Nanobody mutations against an Ideonella DUF2249 domain

The site on this DUF2249 domain-containing protein from Ideonella sp. posed a problem of mixed chemistry. Its strands and loops placed phenylalanine, valine and leucine beside glycines and charged side chains, so a binder had to cover greasy surface without stranding polar groups away from water. All structures and binding effects described here were computed, and none was measured.

Target sequence: MTLTTYGTKIDLREIPPRCHHSLVLNTYRLLQVGQSMELIHDQDPSAVYDQLQEHDAGGFFWNCMETAPSVWRGRVVRLEQRSNPAPALPHHPDALHGADA

Starting nanobody (VHH) sequence: QVQLVESGGGLVQPGGSLRLSCAASGFTSGVLIMGWYRQAPGKQRELVARFISDDKKYYADSVKGRFTISGDNAKNTVYLQMNSLKPEDTAVYYCNAIEIVRNENWPAYFYWGQGTQVTVSS

Residues are numbered sequentially along each chain, not by an antibody scheme. The starting design served as the initial running best.

The first variant was Arg50→Lys in CDR2. The arginine hydrogen-bonded to the backbone of target Gly58 and packed against target Leu79. The mutation was predicted to be roughly neutral for binding and was not kept. In a shifted pose, the lysine formed a salt bridge with target Glu80, and binder Tyr58 gained a hydrogen bond to target Gln53. One set of polar contacts seemed to have been traded for another of similar worth.

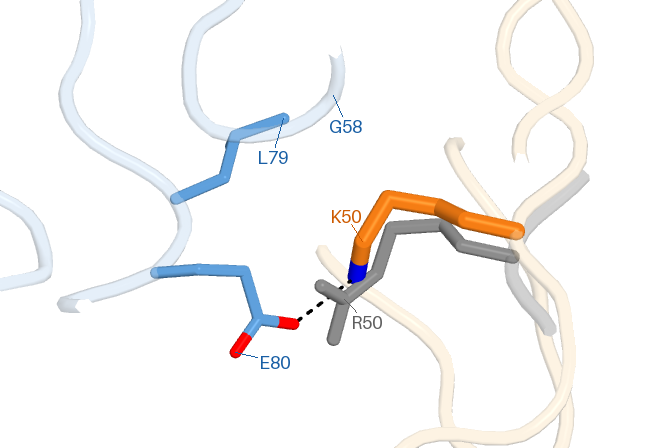
Arg50→Lys near target Gly58, Leu79 and Glu80, with the old side chain gray, the new one orange and target residues blue. The close-ups each come from a single predicted structure, whose polar contacts are dashed; only those that persist from model to model count as bonds in the text.

Lys56→Val in CDR2 came with Phe110→Lys in CDR3. Lys56 grazed target Tyr49 and Trp62, while Phe110 lay against target Val33, Gly34 and Leu79. Predicted binding stayed about level, and the pair was dropped. The pose moved, Val56 made only glancing contacts, and binder Trp106 reached target Val77. Lys110 hydrogen-bonded to the target's Leu79 backbone and formed a salt bridge with its Glu80, which may have offset the lost aromatic packing.

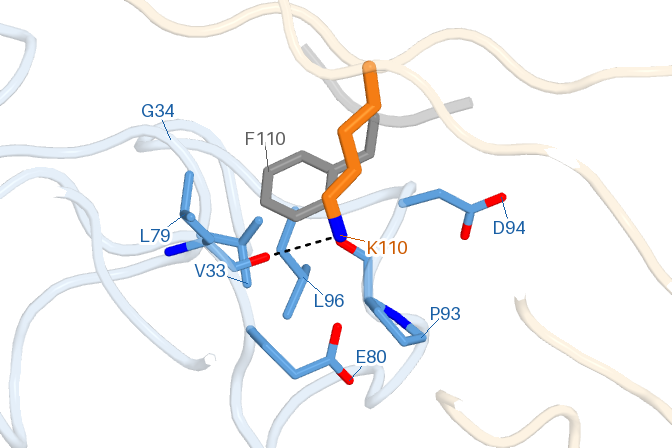
Phe110→Lys with target Val33, Gly34, Leu79, Glu80 and Asp94.

Arg102→Tyr and Tyr109→Trp were tried together in CDR3. Arg102 only brushed target Asn63, and Tyr109 had no consistent partner. Modelled binding moved sharply downward from the running best. The variant could not be placed reliably on the target, and the sparse original contacts neither explained the loss nor showed which mutation caused it.

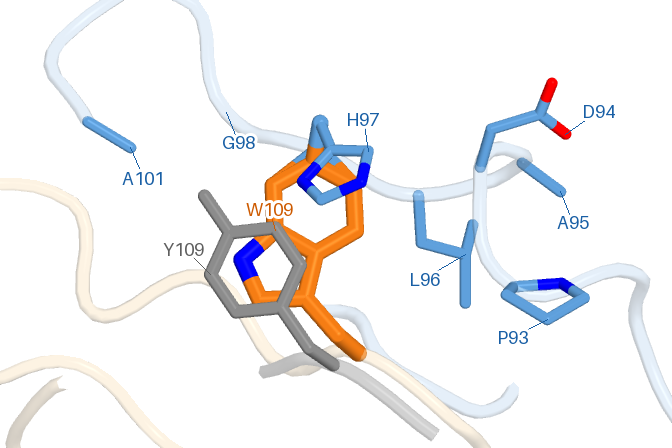
Tyr109→Trp beside the target stretch from Pro93 to Gly98.

Leu32→Asn changed a CDR1 residue that had no lasting contact with the target. It helped predicted binding, and this variant became the running best. The asparagine made no stable contact either, and binder Ile33 lost its packing on target Leu79. The contacts did not account for the gain, though a polar residue might have suited the loop's shape or solvent exposure better.

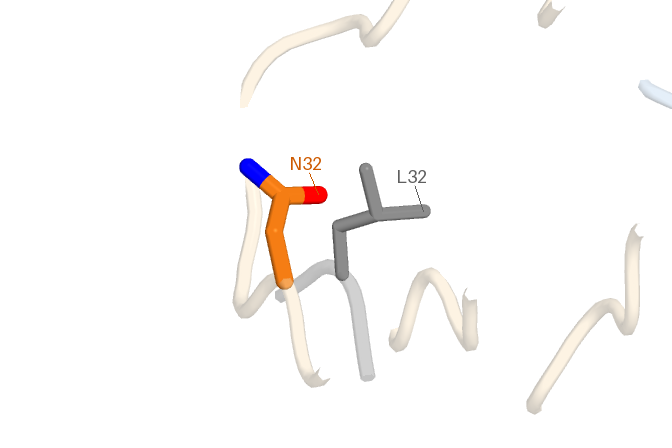
Leu32→Asn, with no target residue close enough to be drawn.

Lys56→Phe replaced a side chain that now only skimmed target Trp62. The swap left a binder expected to be weaker than the running best, and it was discarded. The phenylalanine did pack against target Tyr49, but that contact apparently failed to repay the cost of a bulky, nonpolar ring at the rim of the interface.

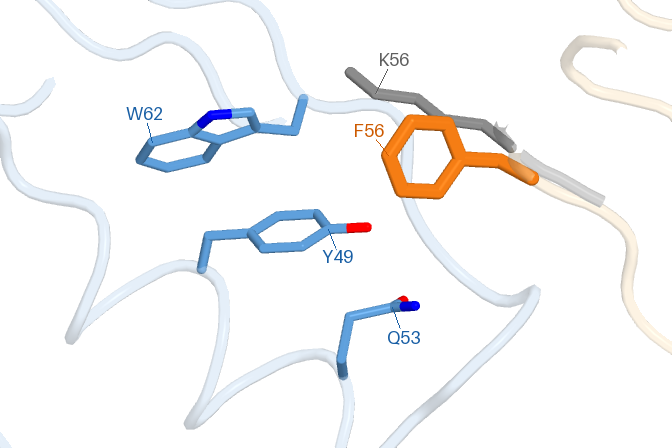
Lys56→Phe among target Tyr49, Gln53 and Trp62.

Arg50→Tyr was paired with Tyr109→Lys. Arg50 still engaged the target's Gly58 backbone and Leu79, while Tyr109 had no regular contact. The pair was predicted to be highly detrimental, and no dependable pose emerged. Losing the flexible, positive side chain near target Glu80 was a plausible cause, but the effect of Lys109 could not be separated from it.

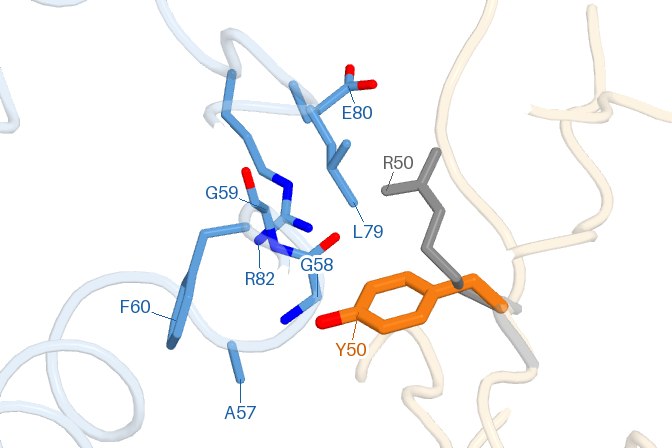
Arg50→Tyr laid onto the earlier design's pose, near target Gly58, Leu79 and Glu80.

Ala108→Ser altered a CDR3 residue that rested on target Gly34. Computed binding went down steeply, leaving no trustworthy model of the complex. A methyl group can sit snugly against a glycine, and the added hydroxyl may have been shielded from water there without finding a hydrogen-bond partner.

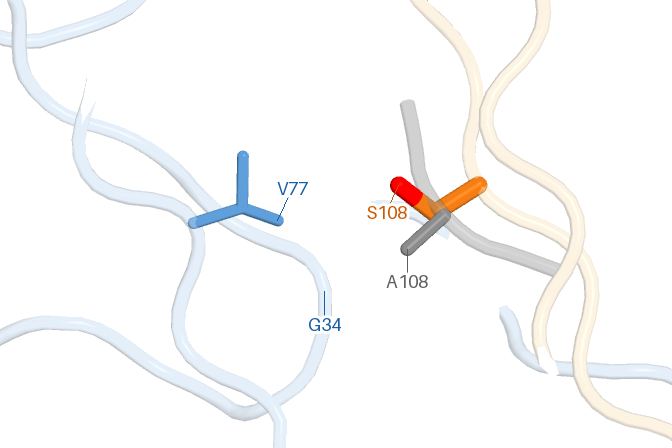
Ala108→Ser laid onto the earlier design's pose, near target Gly34 and Val77.

Ile33→Trp enlarged a CDR1 side chain that packed against target Phe61. In the prediction, binding fell far below that of the running best. The variant found no convincing placement, probably because the indole was too large for the space beside target Phe61 and Leu79.

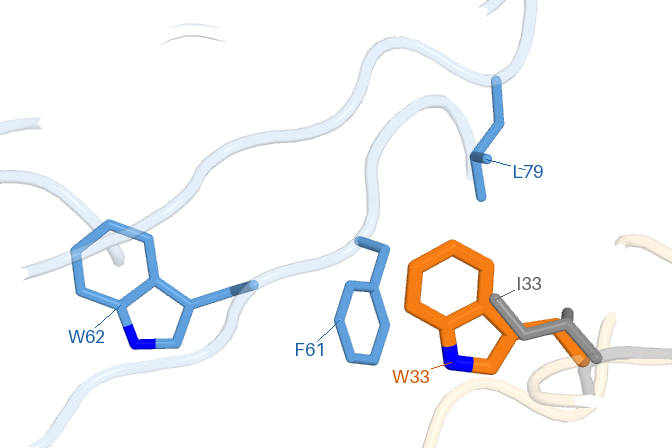
Ile33→Trp laid onto the earlier design's pose, with target Phe61, Trp62 and Leu79.

Tyr58→Glu replaced a CDR2 ring that lay across target Ala57 and Gly58. This badly hurt predicted binding, and the pose became uncertain. Such small residues offer a shallow surface that an aromatic ring can cover well. Glutamate likely gave up that cover and put a charge near backbone carbonyls.

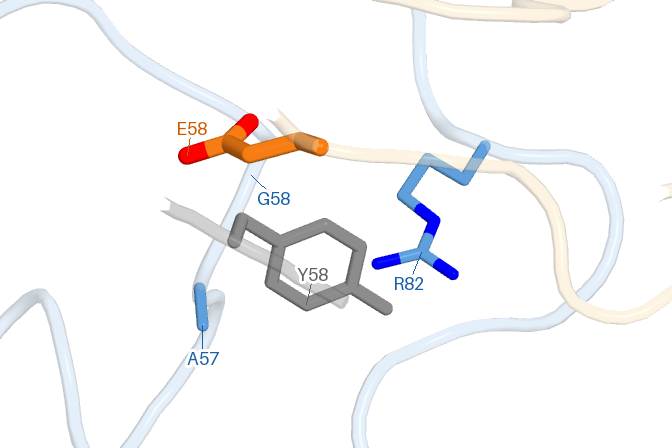
Tyr58→Glu near target Ala57, Gly58 and Arg82.

Arg50→Leu removed the side chain that bonded to the target's Gly58 backbone and leaned on its Leu79. The result was expected to be a much weaker binder, with no reliable pose. Leucine could offer packing but neither charge nor a side-chain hydrogen bond. Taken with the tolerated lysine and the poor tyrosine-containing variant, this suggested that the position needed a long, positive hydrogen-bond donor.

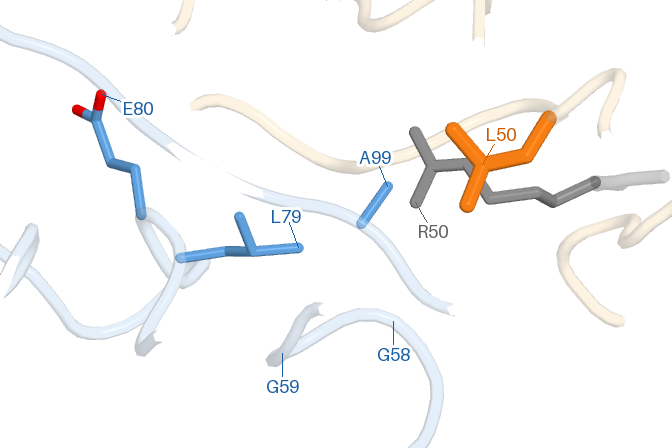
Arg50→Leu near target Gly58, Leu79 and Glu80.

Pro107→Met changed a CDR3 residue in faint contact with target Gly34. It was predicted to be about neutral and was not carried forward. The methionine packed on target Gly34 and Gln35 as the pose adjusted, and the backbone hydrogen bond to target Ser36 passed from binder Asn105 to Trp106. The loop seemed to have rearranged without net benefit.

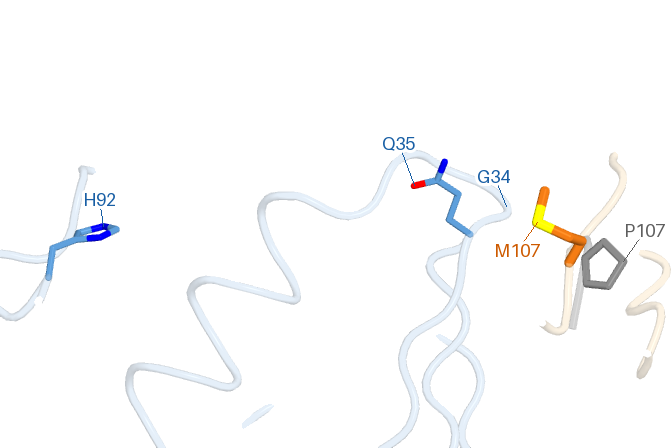
Pro107→Met with target Gly34, Gln35 and His92.

Ile33→Val was combined with Pro107→Arg. Ile33 sat against target Phe61, and Pro107 lightly touched target Gly34. Predicted binding went up, making this the running best. In the altered pose, binder Val33 kept the Phe61 contact and Arg107 merely grazed target Gly34 and Gln35, while binder Val31 and Trp106 came off Phe61. A smaller side chain or a freer loop might have eased the fit, but the contacts gave no clear reason, and neither mutation could be credited alone.

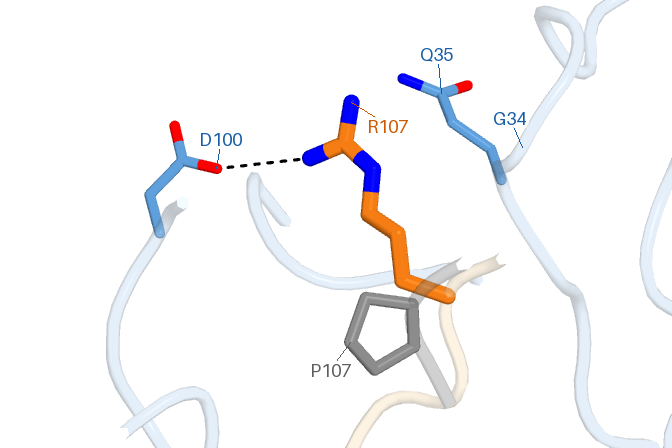
Pro107→Arg with the old binder laid onto the new pose, near target Gly34, Gln35 and Asp100.

Asp55→Ser affected a CDR2 residue with no persistent target contact. Modelled binding moved neither up nor down to any real extent, so the aspartate stayed. The serine also stayed clear of the target, consistent with a position where the charge mattered little.

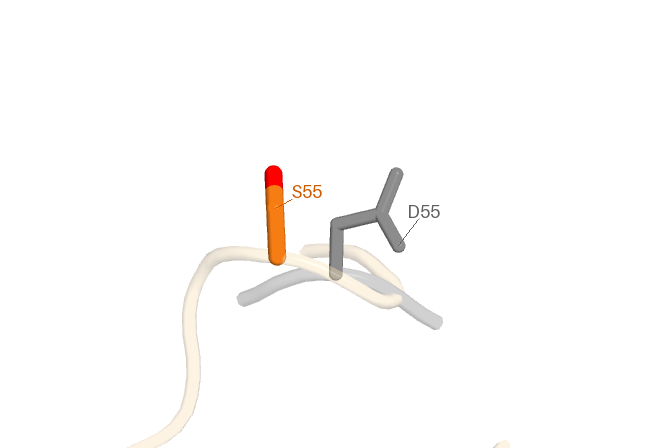
Asp55→Ser, with no target residue within drawing range.

Ser53→Gly in CDR2 came with Arg102→Pro in CDR3. Ser53 had no stable contact, and Arg102 just brushed target Phe61. The pair helped predicted binding and was kept as the new running best. Neither new residue held on to the target, but the pose shifted. Binder Asn32 and Trp106 now packed on target Phe61, and Lys56 on target Tyr49. Binder Val33 left Phe61, Arg50 left target Leu79, and Trp106 left target Val77. Glycine widens backbone freedom and proline restricts it, so either or both may have acted through loop shape.

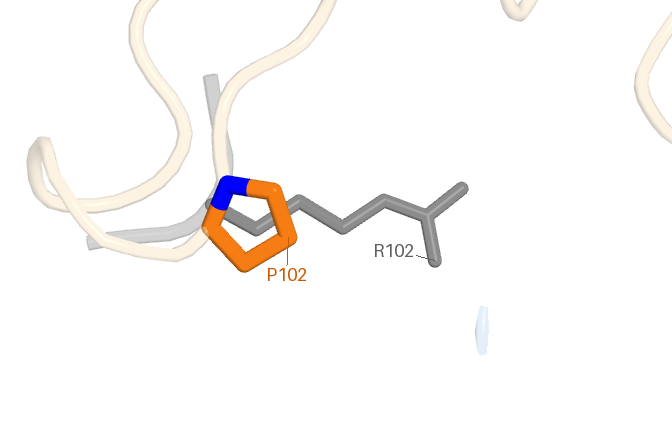
Arg102→Pro with the old binder laid onto the new pose and no target residue near enough to be drawn.

Lys56→Phe was tried again, this time with Asn103→Gly in CDR3. Lys56 now lay against target Tyr49, and Asn103 had no regular partner. The swaps left a far weaker binder in the prediction. As the pose changed, Phe56 packed on target Gln53 instead, and Gly103 skimmed target Arg75. Binder Glu104 and Trp106 gained backbone hydrogen bonds to target Arg75 and Ser36, respectively, to no avail. Phenylalanine had already scored poorly here on its own, and the glycine may have added a cost by loosening CDR3.

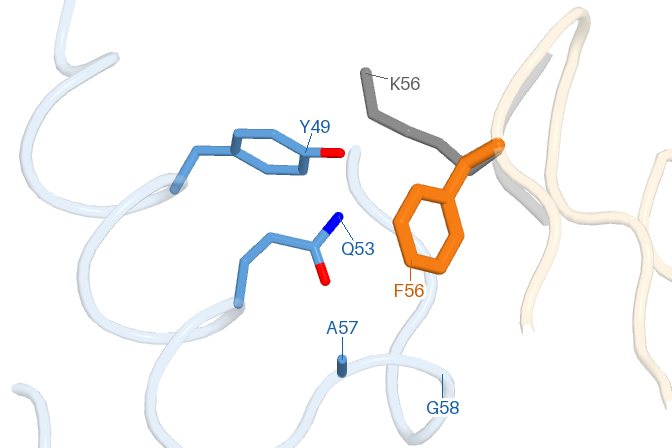
Lys56→Phe with the old binder laid onto the new pose, near target Tyr49, Gln53, Ala57 and Gly58.

Arg107→Thr was combined with Phe110→Val. Arg107 had no lasting contact by then, whereas Phe110 nestled against target Val33, Leu79 and Leu96. The pair was predicted to be strongly detrimental and gave no credible pose. Valine may have been too short to fill that patch and, unlike the earlier lysine, had no polar contacts to offer in exchange. The threonine could also have contributed.

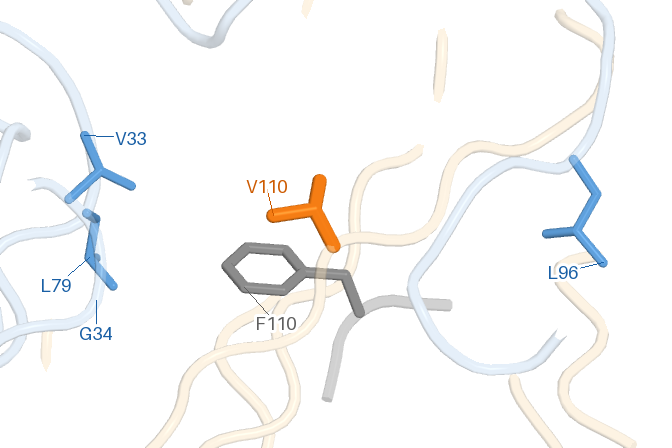
Phe110→Val with target Val33, Gly34, Leu79 and Leu96.

The best design overall carried Leu32→Asn, Ile33→Val, Ser53→Gly, Arg102→Pro and Pro107→Arg. It was predicted to bind far better than the starting nanobody, with moderate confidence in the modelled interface.

Final sequence: QVQLVESGGGLVQPGGSLRLSCAASGFTSGVNVMGWYRQAPGKQRELVARFIGDDKKYYADSVKGRFTISGDNAKNTVYLQMNSLKPEDTAVYYCNAIEIVPNENWRAYFYWGQGTQVTVSS

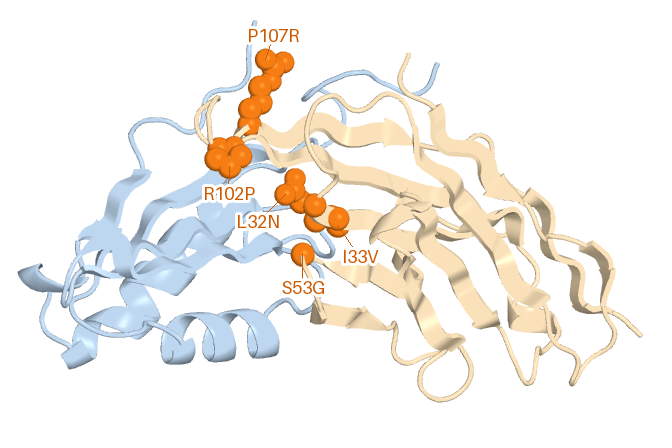
The whole final complex, with the target pale blue, the binder pale orange and the side chains that differ from the start as orange spheres.

The predictions favored close, largely nonpolar cover of the target's Phe61, Val77 and Leu79. In the final model, binder Asn32, Ile52, Ile100 and Trp106 surrounded Phe61, with Ile100 also reaching Val77, while binder Val33, Ile98 and Phe110 covered Leu79. Binder Tyr37 hydrogen-bonded to target Glu80, and Tyr109 and Tyr111 met target His97. Several of these positions, including Tyr37, Ile52, Ile98, Ile100 and Trp106, were never mutated, so their importance rested on contacts alone.

Among the tested binder positions, the predictions favored arginine or lysine at 50, tyrosine at 58, a compact branched side chain at 33 and alanine at 108. Position 110 appeared to need a large hydrophobic side chain or one long enough to reach polar partners, though it was only changed in pairs. The predictions argued against bulk at 33, phenylalanine at 56, loss of the positive charge at 50, glutamate at 58 and a hydroxyl at 108. Every predicted gain included a mutation at a loop position with little or no target contact, which suggested preserving the main contacts and varying the loops that position them.